Designing a minibinder against a bacterial DUF3768 domain-containing protein

The target was a bacterial DUF3768 domain-containing protein: MTKRNTKLIAQQNDLFRQNYGDTNAQKETGIQGQYCITPGISEMPILEQFKITMAVRNFNNFNKDNDPYGEHDMGSFKHNAESIFWKIDCYDLNYEYGSEDPSDLSKTRRVLTVMCAHEY

The starting binder was: SMSPAELSRMQNELKYRRLKNDIKGLIEYLAEGGITEEERKYAKSLLAQVKARKKRVAKILAQ

Predicted complex (target, then binder):
Amino acid sequence: MTKRNTKLIAQQNDLFRQNYGDTNAQKETGIQGQYCITPGISEMPILEQFKITMAVRNFNNFNKDNDPYGEHDMGSFKHNAESIFWKIDCYDLNYEYGSEDPSDLSKTRRVLTVMCAHEY
Amino acid sequence: SMSPAELSRMQNELKYRRLKNDIKGLIEYLAEGGITEEERKYAKSLLAQVKARKKRVAKILAQ
């Protein structure tokens, strides 16, 4: 019955994404989870994967059309003519079911996935 | 037909070649003048990881 705190969820999602690649950030913020890439990403040269990771960290193009619920949990951008998609899913502590309340860090684990749009 | 051992060795040779190219790309990137301090930091960390991975593959191929 707890009201969904969309602003807090968005702030937490932003921090999780912005800390992609920083191992210490999860301990410092308490926002824990995993970062995953799909085969389409992993098959690229490592420099291209790195550039995509930096673009995901720096993503800020949220608006009502692409983020209607204001949770900052997905986005897309172009990289060398390829459309790249990323998303954050909020799970329970065992990664089995969706989190009861994504803003409750004691009950939530996040998974950020980066993929080519055609893999979605 | 190729044996499992021959297939495994061929796969590791391809991995080694790819890792060499990835290292070259990262070194050239780090030599660029226009990258930010943050980009430089994370690219250096990634370069170290790729070098370590290449060393492990080289050890497998030396067997």
């Amino acid at each position: 019955m707890t009201k969904r705190n969309t602003k807090l969820i968005a702030q937490q999602n932003d921090l999780f994404r912005q800390n992609y690649g920083d191992t210490n950030a999860q301990k410092e913020t308490g926002i824990q989870g995993q970062y995953c890439i799909t085969p389409g990403i992993s098959e690229m040269p490592i420099l291209e994967q790195f550039k995509i990771t930096m673009a995901v960290r720096n993503f800020n193009n949220f608006n009502k059309d692409n983020d209607p619920y204001g949770e900052h949990d997905m986005g897309s951008f172009k990289h060398n003519a390829e459309s790249i998609f990323w998303k954050i899913d909020c799970y329970d502590l065992n990664y089995e079911y969706g989190s009861e309340d994504p803003s409750d860090l004691s009950k939530t684990r996040r998974v950020l996935t980066v993929m080519c749009a055609h893999e979605y | 037909s190729m044996s499992p051992a021959e297939l495994s060795r061929m796969q590791n040779e391809l991995k080694y070649r790819r890792l060499k190219n990835d290292i070259k790309g990262l070194i050239e990137y780090l030599a660029e003048g226009g990258i930010t301090e943050e980009e430089r930091k994370y690219a250096k960390s990634l370069l170290a990881q790729v070098k370590a991975r290449k060393k492990r593959v080289a050890k497998i191929l030396a067997q």

All structures and outcomes were computed, not measured, with each effect inferred by comparing predicted interfaces.

The first mutant combined the binder swaps R18M, Y29W and E38P, and predicted affinity fell sharply. R18 had hydrogen-bonded to the backbone of target S42, E43 and M44, Y29 had rested on target L47, F50 and K51, and E38 had formed a salt bridge with target R57. Methionine cannot replace those hydrogen bonds and proline can disturb a helix, but no reliable complex emerged to show which mattered.

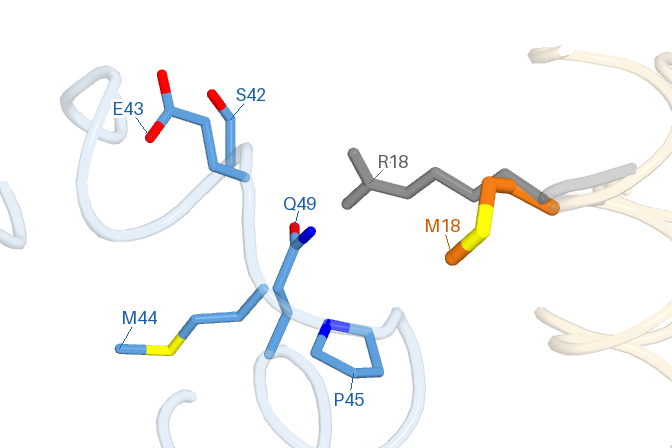
R18M overlaid on the earlier pose near target S42, E43 and M44, with the old side chain gray, the new one orange and target residues blue. Only one of the repeated predictions is pictured each time, with dashes for its possible hydrogen bonds; some don't hold up in repeat predictions, and the text doesn't count them.

R18Y, alone in the binder's first helix, also lowered predicted affinity greatly. The binder could no longer be placed with confidence. Arginine's long reach and hydrogen-bond donors probably suited the target backbone in a way that a rigid tyrosine ring could not.

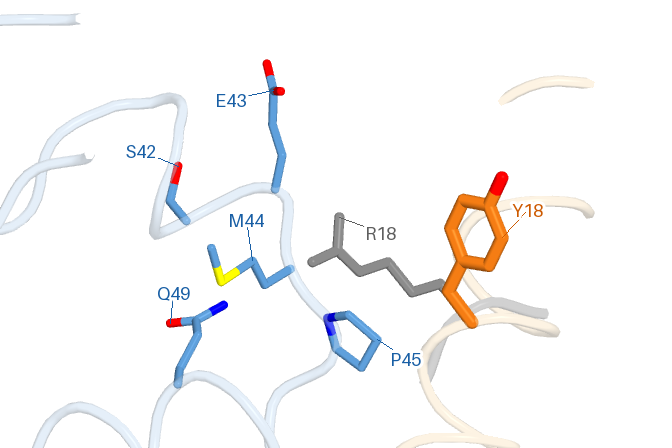
R18Y beside target S42, E43 and M44.

With G25A, Y29A and E38Q, predicted affinity dropped steeply. The swaps removed the ring that had covered target L47 and F50 and the charge that had paired with target R57. Either loss could explain why the binding mode became uncertain.

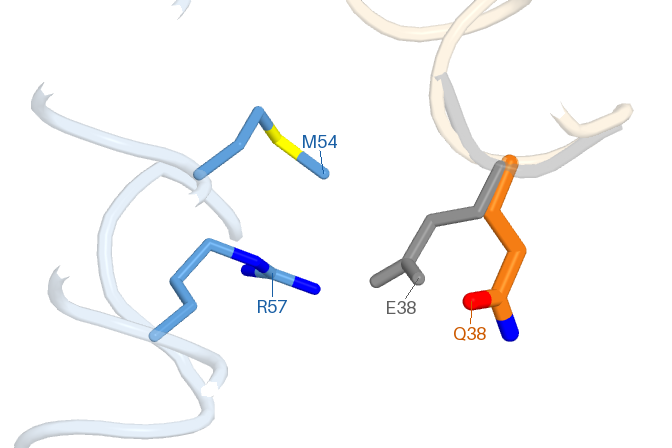
E38Q overlaid on the earlier pose near target M54 and R57.

The next mutant carried R18M, Y29G and Y42F, and its predicted affinity was far below the baseline. It gave up arginine's donors, the ring at binder position 29 and the hydroxyl of Y42, which had lain against target G21, F50 and R57. No dependable structure resulted, and the effects could not be separated.

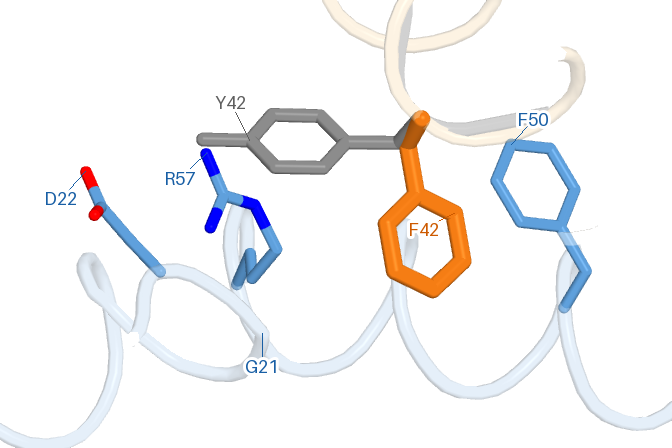
Y42F overlaid on the earlier pose near target G21, F50 and R57.

E37D with Y42I raised predicted affinity, and this mutant replaced the starting design as the baseline. In the binder's second helix, position 37 made no lasting target contact before or after. Position 42 left target G21 and R57, kept F50 and picked up M54, suggesting that an aliphatic side chain suited this hydrophobic patch. Binder Y29 lost contact with target K51.

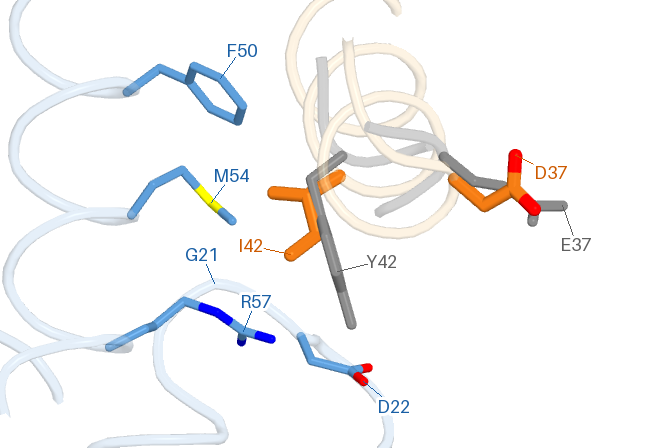
Y42I and E37D with target G21, F50, M54 and R57.

After I42T, predicted affinity fell a long way. Threonine is branched like isoleucine but smaller and polar, so it probably covered target F50 and M54 poorly, although the modelled complex was too uncertain to confirm this.

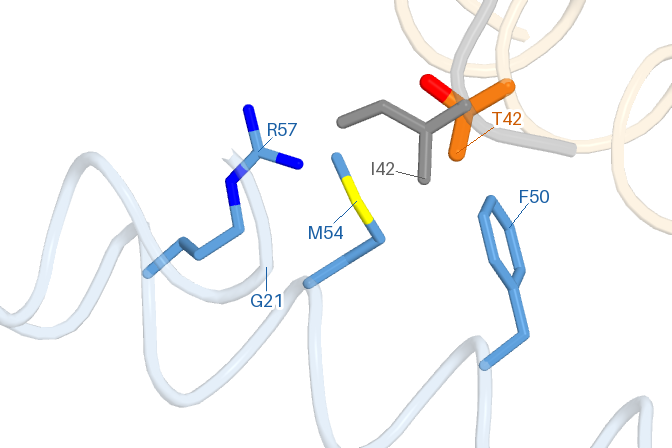
I42T near target F50 and M54.

Pairing E38A with I42Y brought a large fall in predicted affinity. The binder's placement became unreliable. Tyrosine had been tolerated in the starting design, so losing the salt bridge to target R57 may have compounded the loss of isoleucine's packing.

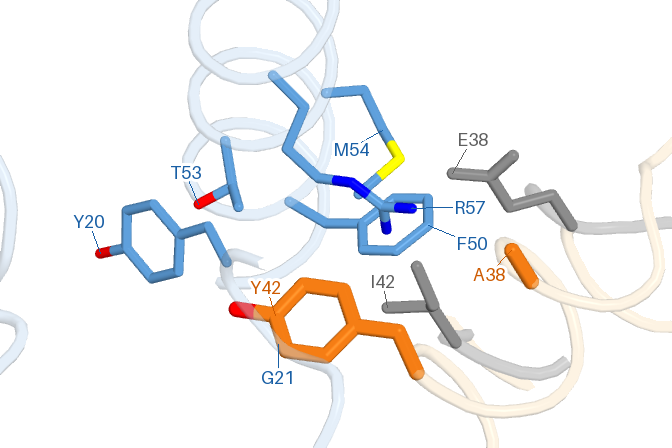
I42Y and E38A near target F50, M54 and R57.

I42L alone made predicted affinity rise and was carried forward. Leucine kept the contacts with target F50 and M54 and also reached target D22. The two side chains are the same size, so the gain probably came from shape, with leucine branching farther from the backbone, or from its greater preference for helices.

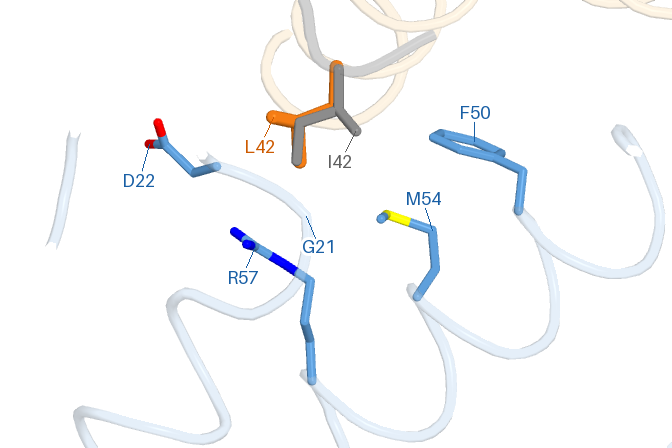
I42L near target D22, F50 and M54.

L26V, in the binder's first helix, lowered predicted affinity. Leucine had sat firmly against target I46, whereas the shorter valine only grazed it. New contacts from binder Y29 to target K51 and from binder V50 to target I46 apparently did not compensate.

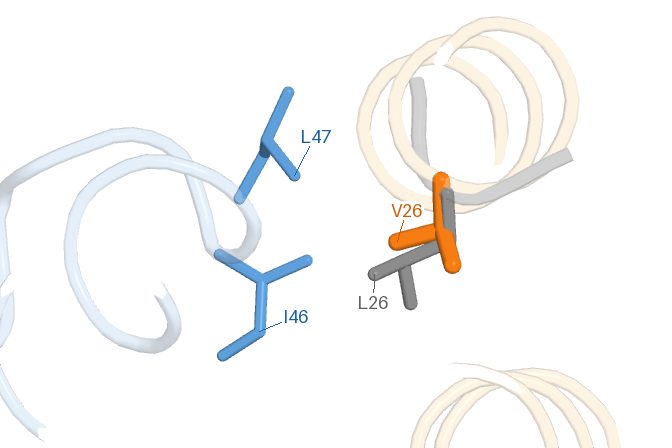
L26V beside target I46 and L47.

Together, G25A, L42I and A62G left predicted affinity about level, so the baseline stayed. Binder A25 settled against target L47, I42 added target G21 and R57 to leucine's contacts, and position 62 stayed off the interface. Among other shifts, binder D22 lost its hydrogen bond to the backbone of target I46. Since isoleucine had done worse than leucine, gains and losses may have cancelled.

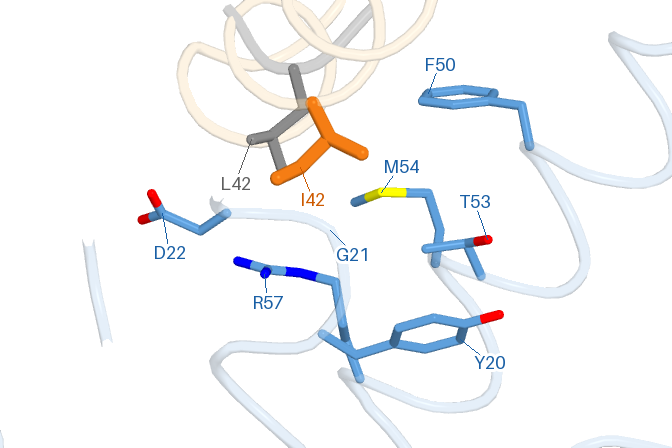
L42I among target G21, D22, F50, M54 and R57.

The single swap Y29Q sent predicted affinity far down. No convincing complex was modelled. Tyrosine had offered a broad ring to target L47 and F50, and polar, flexible glutamine was probably a poor cover for these hydrophobic residues.

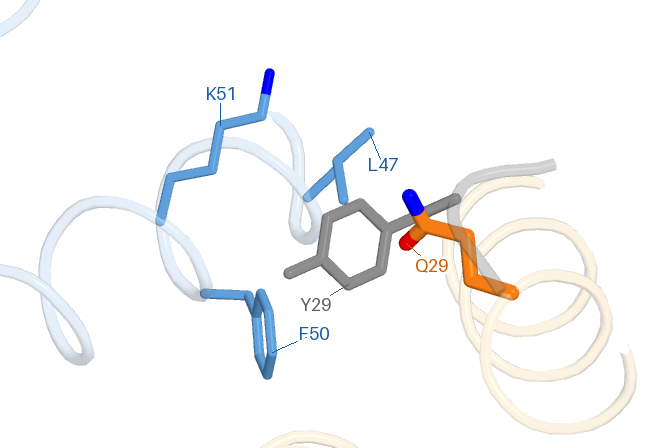
Y29Q near target L47, F50 and K51.

With L7R, L14Y and G25A, predicted affinity rose, and all three entered the baseline. Alanine's methyl group pressed against target L47, which glycine had scarcely reached, and may also have steadied the helix. Binder R18 regained a hydrogen bond to the backbone of target E43, and Y29 again met target K51. Binder positions 7 and 14 made no consistent target contact, but an indirect contribution could not be excluded.

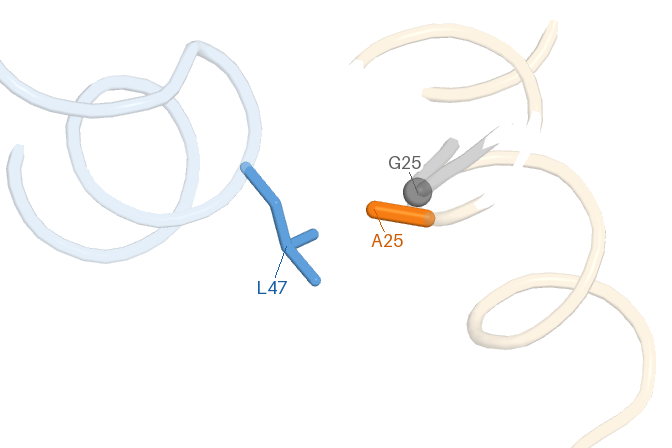
G25A beside target L47.

A mutant with I35K and E38A lost predicted affinity. Position 35, in the binder's loop, did not engage the target with either side chain. Alanine at 38 only brushed target R57, making the broken salt bridge the likelier cause.

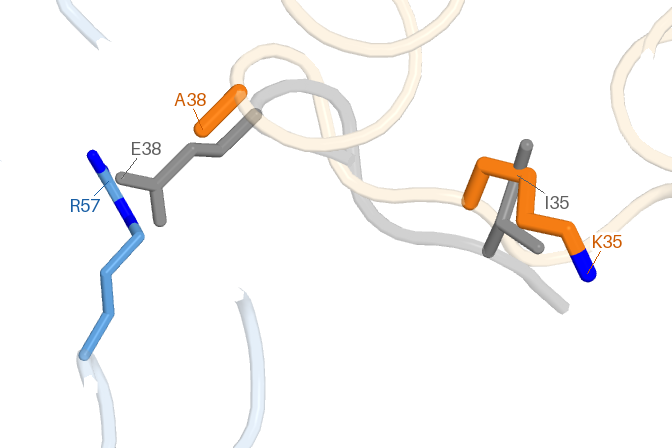
E38A and I35K with target R57.

D22F, E38Q and L46V in the binder cut predicted affinity severely. Binder D22 had hydrogen-bonded to the backbone of target I46, E38 had paired with target R57, and L46 had leaned on target I46 and F50. Added bulk, lost charge and shorter reach were all plausible causes, with no trustworthy structure to distinguish them.

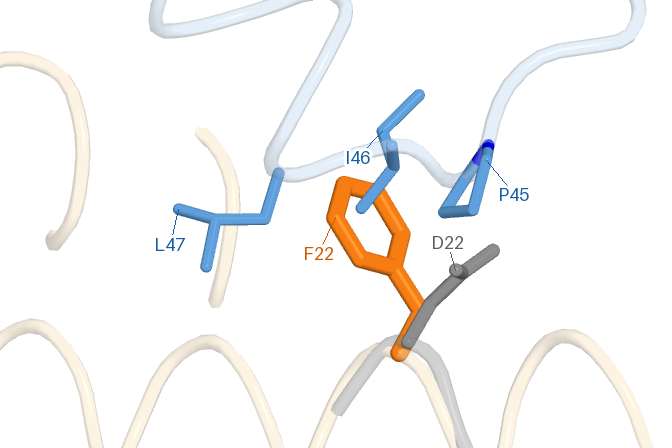
Binder D22F overlaid on the earlier pose near target P45, I46 and L47.

Combining Y16L, L42Y and S45I lifted predicted affinity and gave a new baseline. Binder Y42 lay against target F50, M54 and R57 and hydrogen-bonded to the backbone of target Q18. I45 reached target D22, which serine had not, while position 16 remained outside the interface. Binder K41 formed a salt bridge with target D22, and binder Q49 bonded to the backbone of target G21. Meanwhile, binder E38 traded its salt bridge for contact with target M54, and binder D22 lost its hydrogen bond. Tyrosine at 42 had fared worse earlier, so its value probably depended on neighbours such as I45.

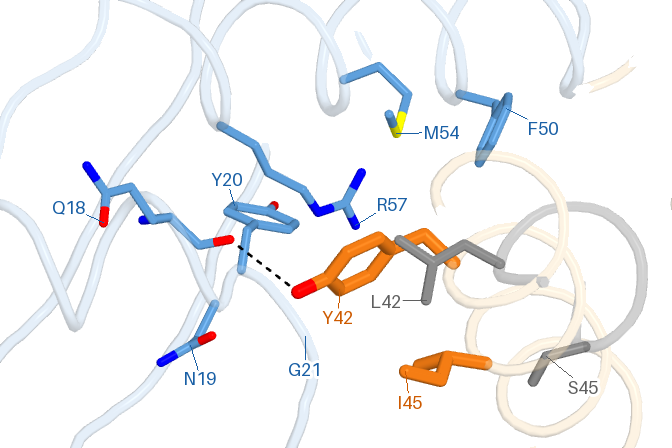
L42Y and S45I near target Q18, G21, F50, M54 and R57.

The binder swap D22A reduced predicted affinity and was not kept. Alanine still touched target I46, but binder L26 lost that contact, R18 stopped packing against target E43, and K41 lost its salt bridge. Gains elsewhere, including the restored bridge from binder E38 to target R57, seemed insufficient. Aspartate may have helped position the binder as a whole.

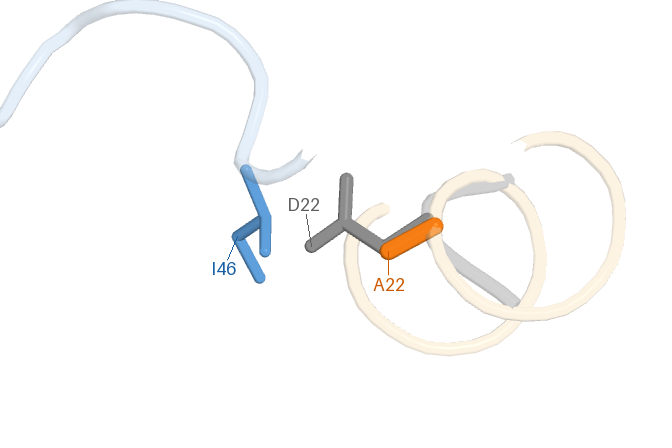
Binder D22A beside target I46, with the old binder overlaid on the new pose.

The best design carried L7R, L14Y, Y16L, G25A, E37D and S45I, with predicted affinity far above the start and a confidently modelled interface: SMSPAERSRMQNEYKLRRLKNDIKALIEYLAEGGITDEERKYAKILLAQVKARKKRVAKILAQ

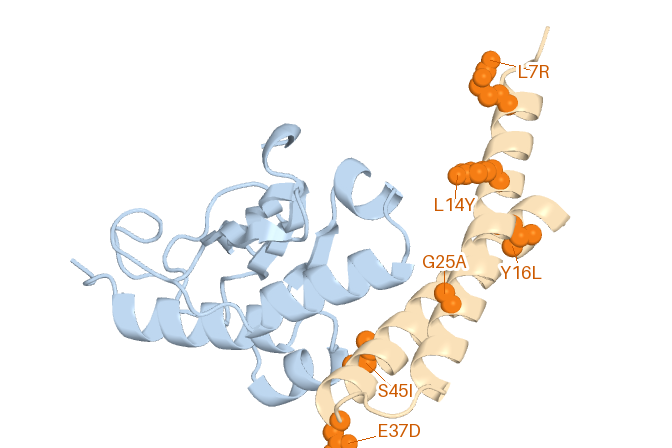
The whole final complex, with the target pale blue, the binder pale orange and side chains that differ from the start as orange spheres.

Overall, the predictions favored hydrophobic cover for target I46, L47, F50 and M54. The binder supplied it with a full-length leucine at 26 and an aromatic ring at 29, supported by A25, A43 and L46. Position 42 called for substantial nonpolar surface: leucine did better than isoleucine, and tyrosine did well in the company of I45.

Around this patch, the predictions favored arginine at binder position 18 for the backbone of target S42 to M44, aspartate at 22 and probably glutamate at 38. Binder K41 and Q49 added polar contacts, though neither was tested by a swap. The changes to avoid were replacing R18, trimming positions 22, 26 or 38, and putting a smaller, polar side chain at 29 or 42.